Engineer: The target is a bacterial protein, the capsular polysaccharide assembling protein CapF C-terminal domain-containing protein.

Target sequence: MLDKKVIIEQLPIGGDNGLERRIFSEKGEMAQILNRTDEAFKQLVYWELDSTNSDQERGHHYHGRRIERIYVLTGELELLLKDIESSDNKKVTIKAGNRVTISPRVAHAYRSLMYSQVLEYSPEPYDPIDTYPYKVVT

Starting minibinder: GLRFRVDLDNIKTIKGDNYVVYPRKLRNSVRTYAEFIDGGEKIQVLFAVVIEKDGVKVRILYSNVKDLSVDATLDGDILTVEIRVN

In silico complex, binder last:
Amino acid sequence: MLDKKVIIEQLPIGGDNGLERRIFSEKGEMAQILNRTDEAFKQLVYWELDSTNSDQERGHHYHGRRIERIYVLTGELELLLKDIESSDNKKVTIKAGNRVTISPRVAHAYRSLMYSQVLEYSPEPYDPIDTYPYKVVT
Amino acid sequence: GLRFRVDLDNIKTIKGDNYVVYPRKLRNSVRTYAEFIDGGEKIQVLFAVVIEKDGVKVRILYSNVKDLSVDATLDGDILTVEIRVN
């Protein structure tokens, strides 16, 4: 049941003092990506993916316990998903300003559609034995 | 709609009475946020003009309206952009 295990949000663009928003000005973009009391935040990873290497992908794994959060800083990617418990699969497009939550035991992979920059974060510290290779075919 | 030019050798804010455009070059693309009034509504659009060997491609990354198109052409270092709202 991928609809309950993968949540895709779009941060709004606004000129207000609103929380979890994107603001554009001469200085560039500023985004409050996360500002809430109910979210732990103990690991942060930055990565790029360049479309000029169209055979280059990231992921192709699932986690036993990790809740994976990502925010697309810029660009556009395909997100390939497979629920290893139900065998449901899905391919979705994610773009700059999207914030994504991937539950444990959902296999995932990313393929860029243009040069993209992504923040990946988690409520728990990294655990290297919690990653299981899994080729996502969609 | 809105039509403007971006000089790739001198990228800067473009603005007028009822619009602002913030172009930003990143690698082989120009990521552009535009905000303007069309038909009494405030239009907000974020797009990337991806510059390739034989031309440009436009990828719309955000729009607050459904029926919007963005076209871009590159001649030398001048990128001409047209945003249309239907």
């Amino acid at each position: 049941m991928l609809d309950k295990k993968v949540i895709i949000e779009q941060l709004p663009i606004g000129g207000d003092n609103g929380l979890e928003r994107r603001i554009f000005s001469e200085k560039g973009e500023m985004a409050q990506i996360l500002n809430r009391t109910d979210e732990a935040f103990k690991q942060l990873v930055y990565w790029e993916l360049d479309s000029t290497n169209s055979d280059q992908e990231r992921g192709h794994h699932y986690h036993g316990r990790r809740i994976e959060r990502i925010y697309v800083l810029t660009g556009e990617l395909e997100l390939l998903l497979k629920d290893i418990e139900s065998s449901d699969n899905k391919k979705v497009t994610i773009k700059a300003g999207n914030r994504v939550t991937i539950s444990p035991r959902v296999a995932h992979a990313y393929r860029s559609l243009m040069y993209s920059q992504v923040l990946e974060y988690s409520p728990e510290p990294y655990d290297p034995i919690d990653t299981y290779p899994y080729k996502v075919v969609t | 709609g809105l039509r403007f030019r971006v000089d790739l050798d001198n990228i800067k804010t473009i603005k007028g009475d009822n619009y602002v455009v913030y172009p930003r070059k990143l690698r082989n693309s120009v990521r552009t946020y535009a905000e303007f009034i069309d038909g009494g509504e405030k239009i907000q659009v974020l797009f990337a003009v991806v510059i390739e060997k034989d031309g440009v491609k436009v990828r719309i990354l955000y729009s607050n309206v459904k029926d919007l198109s963005v076209d871009a052409t590159l001649d030398g270092d001048i990128l001409t952009v047209e945003i249309r709202v239907n």

Analyst: All structures and outcomes here are computed predictions, with no experimental check.

Engineer: What does Asp67Asn, in the binder's seventh strand, do?

Analyst: Predicted binding is unchanged. Neither the acid nor the amide makes a lasting contact with the target. The starting sequence remains the best design so far.

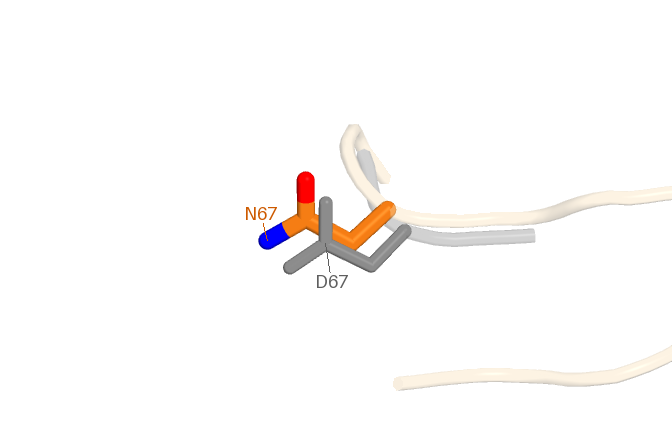
Asp67Asn, with the old side chain gray and the new one orange; target residues, blue in close-ups, are too distant to appear here. The close-ups each come from a single predicted structure, whose polar contacts are dashed; the text goes by what most predictions agree on, which may be fewer bonds.

Engineer: And Leu61Val, in strand six?

Analyst: This candidate is predicted to bind far worse. Leu61 only grazes target Gly75, Glu76, Lys95, Ala96 and Met114, yet with valine the binder cannot be placed reliably. Leucine's extra reach may matter more than those light contacts suggest, and it stays.

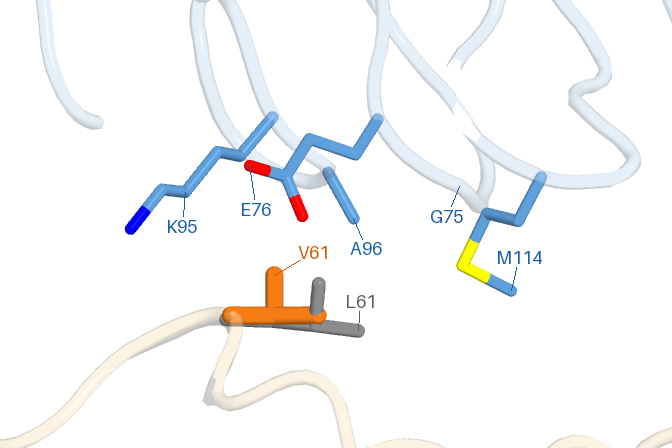
Leu61Val with target Gly75, Glu76, Lys95, Ala96 and Met114.

Engineer: How about Ser29Thr, in strand four?

Analyst: It is predicted to be tolerated, without gain, and is not kept. Serine brushes target Met114, while threonine, with its added methyl group, rests against it. That closer contact apparently adds little.

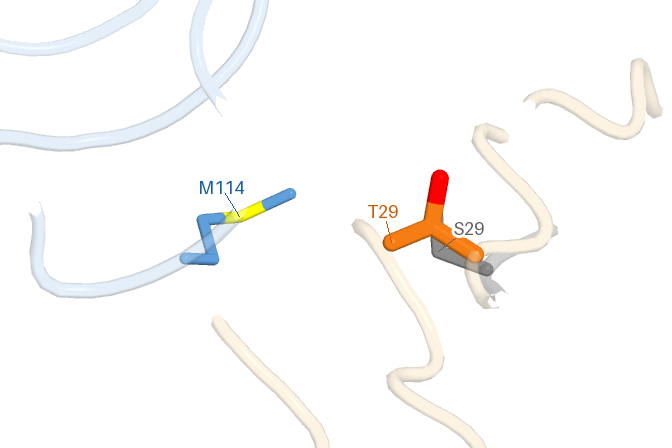
Ser29Thr beside target Met114.

Engineer: What happens with Arg24Trp/Tyr33Ile/Leu46Gln/Tyr62Ser, across strands three to six?

Analyst: The modelled interface deteriorates sharply, leaving no dependable binding arrangement, so all four are dropped. Beforehand, binder Arg24 hydrogen-bonds to the backbone of target Glu26, while binder Tyr33, Leu46 and Tyr62 together cover target Gln10, Ile13 and Phe24. Smaller or more polar side chains probably cover this largely hydrophobic patch poorly, though no single edit can be blamed.

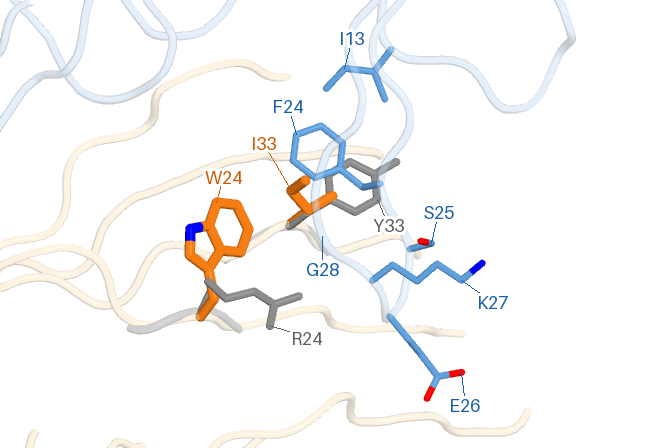
Arg24Trp/Tyr33Ile overlaid on the earlier pose, with target Ile13, Phe24, Ser25 and Glu26.

Engineer: What about Thr13Ile/Leu46Met, in a loop and strand five?

Analyst: Predicted affinity is lower, and the pair is set aside. Isoleucine lies against target Glu26, as threonine does. Methionine keeps leucine's contact with target Phe24 and reaches target Arg22, while binder Leu61 settles against target Lys95. These added contacts do not explain the decline.

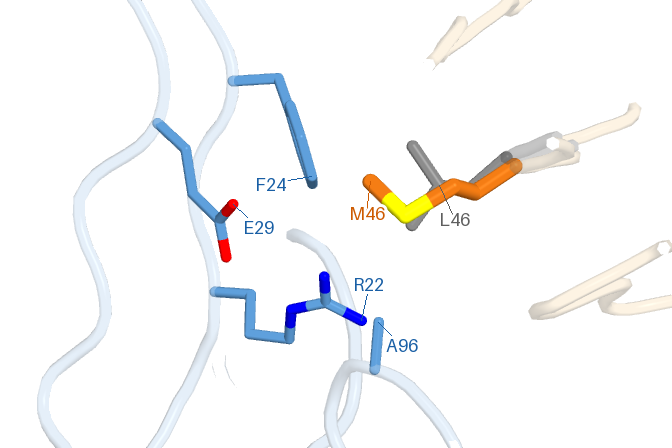
Leu46Met with target Arg22, Phe24, Glu29 and Ala96.

Engineer: And Arg24Asp/Arg31Thr/Ala48Ile/Tyr62Leu, in strands three to six?

Analyst: Predicted binding is greatly reduced, with no trustworthy placement, and nothing carries forward. The edits replace Arg24, bonded to the target's Glu26 backbone, and Arg31, salt-bridged to target Glu29. They also enlarge Ala48 against target Met114 and remove the ring lying on target Gln10 and Ile13. Lost polar contacts, crowding or poorer packing could each contribute.

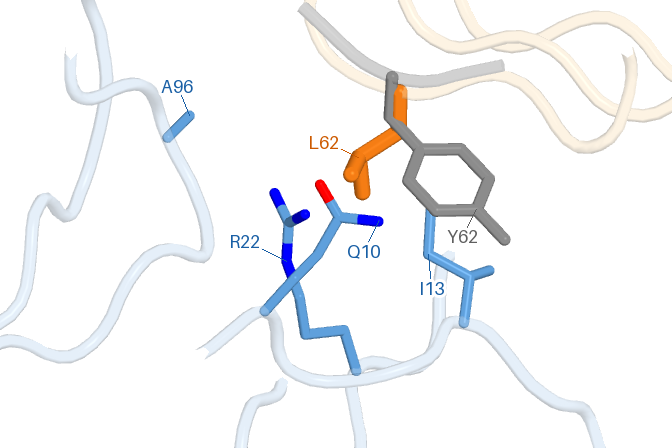
Tyr62Leu overlaid on the earlier pose, with target Gln10, Ile13, Arg22 and Ala96.

Engineer: How does Leu26Ile, in strand three, fare?

Analyst: Predicted binding is improved, making this the best design so far. Both side chains sit against target Tyr115. Elsewhere, binder Thr13 loses contact with target Glu26, and binder Arg31 is no longer near the similarly charged target Arg22. Isoleucine branches close to the backbone and generally suits strands, so it may subtly adjust the fit.

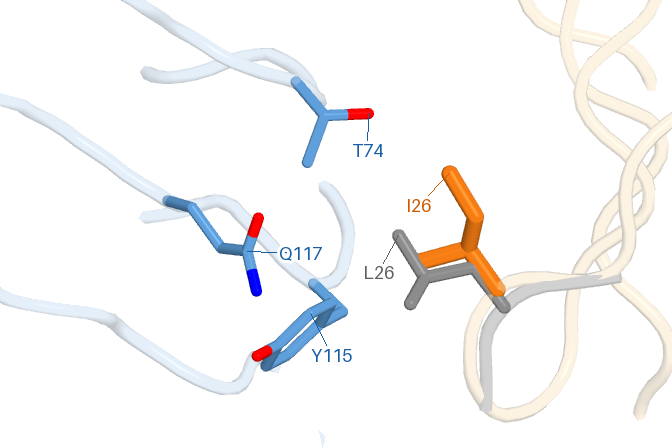
Leu26Ile with target Thr74, Tyr115 and Gln117.

Engineer: On that design, what does Ser29Val/Asp77Asn do, in strand four and a loop?

Analyst: It is predicted to be very damaging and is discarded. Valine skims target Met114, as serine does, and also target Tyr115. Binder position 77 has no persistent target contact either way. The contacts do not account for so large a loss.

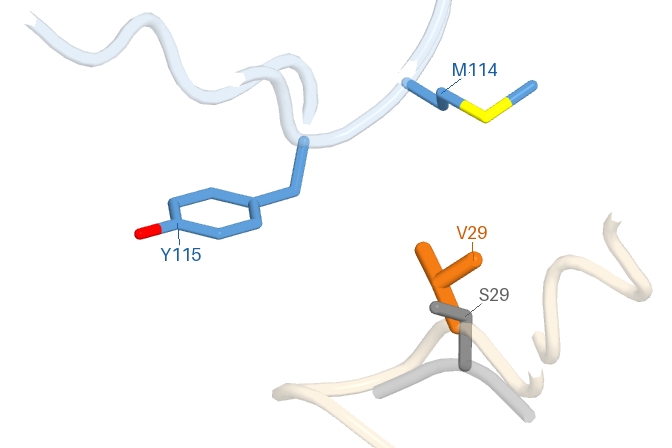
Ser29Val near target Met114 and Tyr115.

Engineer: What about Ile60Thr, in strand six?

Analyst: Predicted affinity is about the same, so isoleucine stays. Both residues hydrogen-bond to target Lys95 through their own backbone, which probably explains why this side-chain swap matters little.

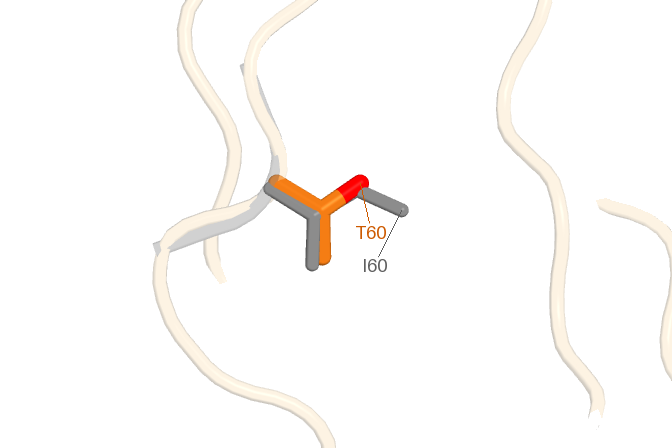
Ile60Thr, with no target residue near enough to be drawn.

Engineer: And Arg27Trp, in the loop after strand three?

Analyst: The candidate is predicted to bind about equally well and is not adopted. Arginine's salt bridge to target Glu48 gives way to a hydrogen bond from tryptophan to target Asp50, and both lean on target Tyr115. The exchange seems roughly even.

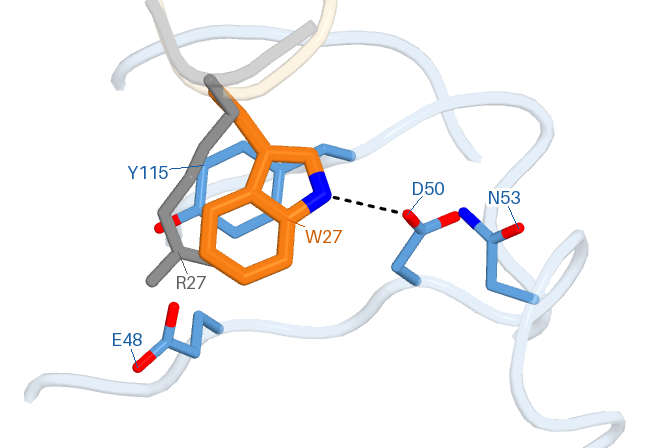
Arg27Trp with target Glu48, Asp50, Asn53 and Tyr115.

Engineer: What does Arg59Glu, in strand six, do?

Analyst: Predicted binding is reduced, so arginine stays. It forms a salt bridge with target Glu76 and lies along target Leu113 and Met114. Glutamate loses those contacts and puts a negative charge beside that same acid, a likely source of repulsion. Binder Thr13 regains its contact with target Glu26, evidently without compensating.

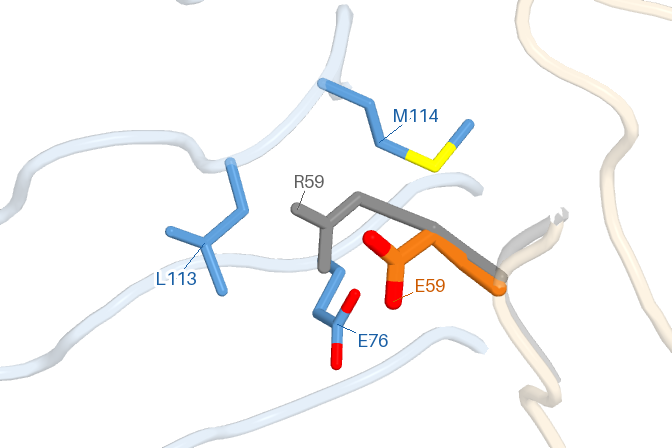
Arg59Glu with target Glu76, Leu113 and Met114.

Engineer: What comes of Ser29Ala/Leu46Ile, in strands four and five?

Analyst: This candidate is predicted to bind worse, and neither edit is kept. Alanine, like serine, only brushes target Met114. Isoleucine retains leucine's contact with target Phe24 and adds target Ile13. Binder Thr13 returns to target Glu26, and binder Arg31 again comes near target Arg22. That meeting of positive charges may contribute, but the effects of the two edits cannot be separated.

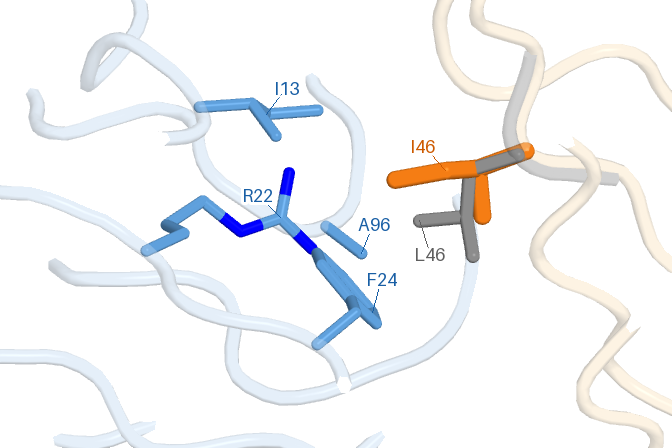
Leu46Ile with target Ile13, Arg22, Phe24 and Ala96.

Engineer: How about Arg27Pro/Arg31Gln, in a loop and strand four?

Analyst: The modelled interface improves, and this becomes the best design so far. Proline gives up the salt bridge to target Glu48 but still meets target Tyr115. Glutamine gives up the bridge to target Glu29 and lightly touches target Thr74 and Gly75. New hydrogen bonds join binder Arg24 to target Thr74 and binder Asn28 to target Asp50. These may offset the lost bridges, but neither edit can be credited alone.

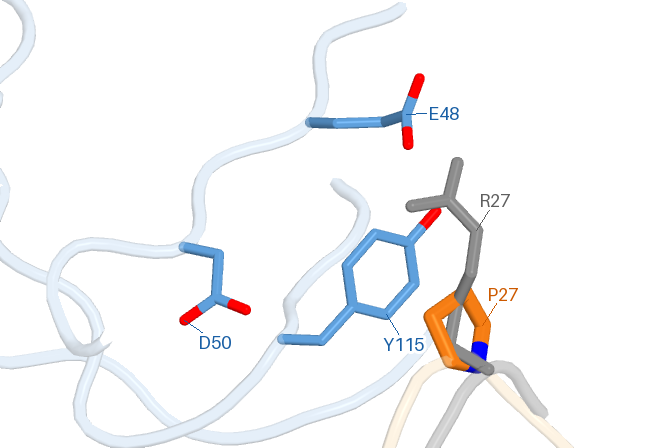
Arg27Pro with target Glu48, Asp50 and Tyr115.

Engineer: Starting from there, what does Arg59His, in strand six, do?

Analyst: Predicted binding is unchanged, so arginine stays. Histidine replaces the salt bridge to target Glu76 with a hydrogen bond and still lies along target Leu113 and Met114. Together with the glutamate result, this suggests that the position needs a compatible partner for the acid, though not necessarily a full positive charge.

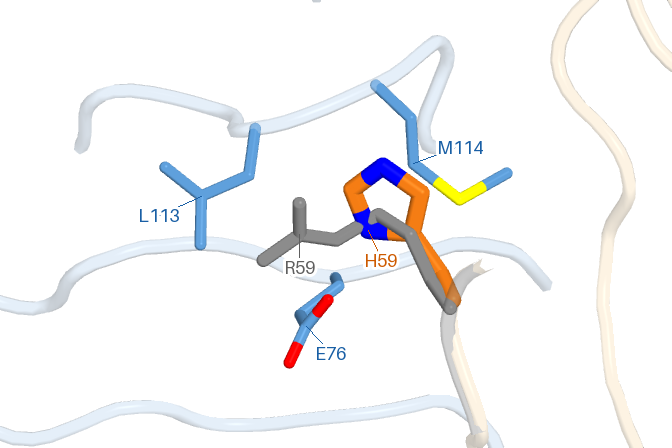
Arg59His with target Glu76, Leu113 and Met114.

Engineer: And Tyr22Trp/Arg24Tyr/Tyr33Ser/Leu46Phe, in strands three to five?

Analyst: Predicted affinity is far lower, the binder has no convincing position on the target, and the edits are dropped. Beforehand, binder Tyr22 lies across target Phe24, Ser25 and Glu26, and binder Arg24 hydrogen-bonds to target Thr74. Binder Tyr33 covers target Ile13 and, with binder Leu46, target Phe24. Three side chains around that one target ring change together, two growing and one shrinking, which plausibly spoils the fit.

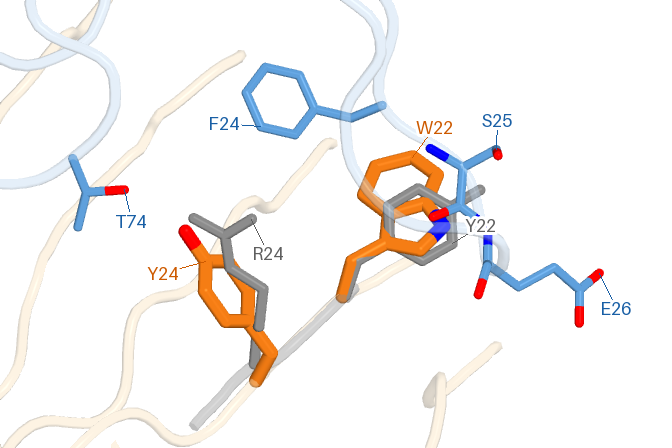
Tyr22Trp/Arg24Tyr overlaid on the earlier pose, with target Phe24, Ser25, Glu26 and Thr74.

Engineer: What about Pro27Arg/Asn28Asp/Thr32Phe/Arg59His, in a loop and strands four and six?

Analyst: The combination is predicted to be advantageous and is kept. The restored arginine stays against target Tyr115, as proline does, and adds salt bridges to target Glu48 and Asp50. Aspartate loses asparagine's hydrogen bond to target Asp50 and just grazes target Tyr115. Binder position 32 makes no lasting target contact with either side chain. Histidine again trades the bridge to target Glu76 for a hydrogen bond while staying on target Leu113 and Met114, and binder Arg24 loses its bond to target Thr74. Since Arg59His alone makes no difference, the gain probably involves the other edits, perhaps through the new salt bridges.

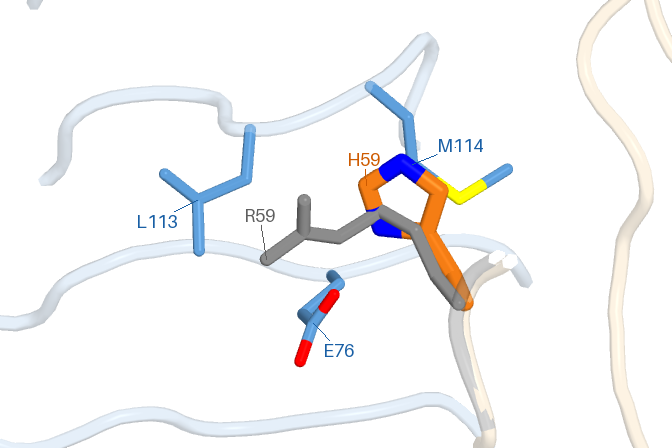
Arg59His, one of this candidate's four edits, with target Glu76, Leu113 and Met114.

Engineer: Which design is best overall?

Analyst: That last candidate, which is predicted to bind far better than the start and has a confidently modelled interface. It carries Leu26Ile/Asn28Asp/Arg31Gln/Thr32Phe/Arg59His, with position 27 back at its original arginine.

Final minibinder: GLRFRVDLDNIKTIKGDNYVVYPRKIRDSVQFYAEFIDGGEKIQVLFAVVIEKDGVKVHILYSNVKDLSVDATLDGDILTVEIRVN

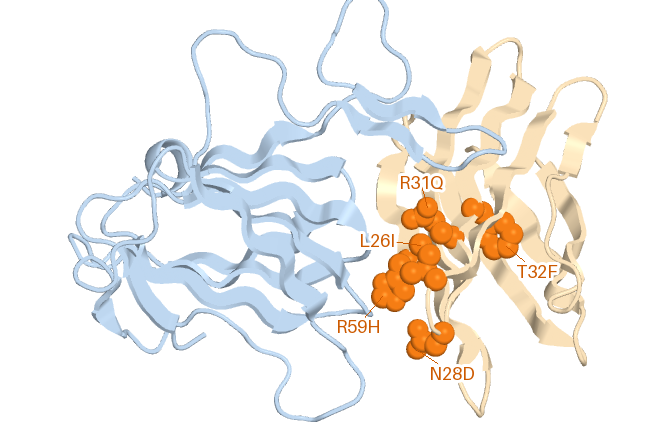
The final complex, with the target pale blue, the binder pale orange and the side chains that differ from the start as orange spheres.

Engineer: What does this target want from a binder?

Analyst: The predictions favor aromatic and hydrophobic cover for target Ile13 and Phe24, supplied by binder Tyr22, Tyr33, Leu46 and Tyr62. Over a second patch, binder Ile26 meets target Tyr115, and the small binder residues Ala48 and Val50 meet target Met114. Binder position 60 adds a backbone hydrogen bond to target Lys95 with either isoleucine or threonine.

They also favor compatible partners for the target's acids: arginine or histidine at binder position 59 for target Glu76, and, in the final design, arginine at 27 for target Glu48 and Asp50. Position 27 looks adaptable, accepting tryptophan and, alongside Arg31Gln, proline.

They argue against glutamate at binder position 59, shortening binder Leu61 to valine, and replacing several residues around target Ile13 and Phe24 at once. Every candidate that changes binder Leu46 is predicted to bind worse, though always with other edits present, so leucine is the safer choice there.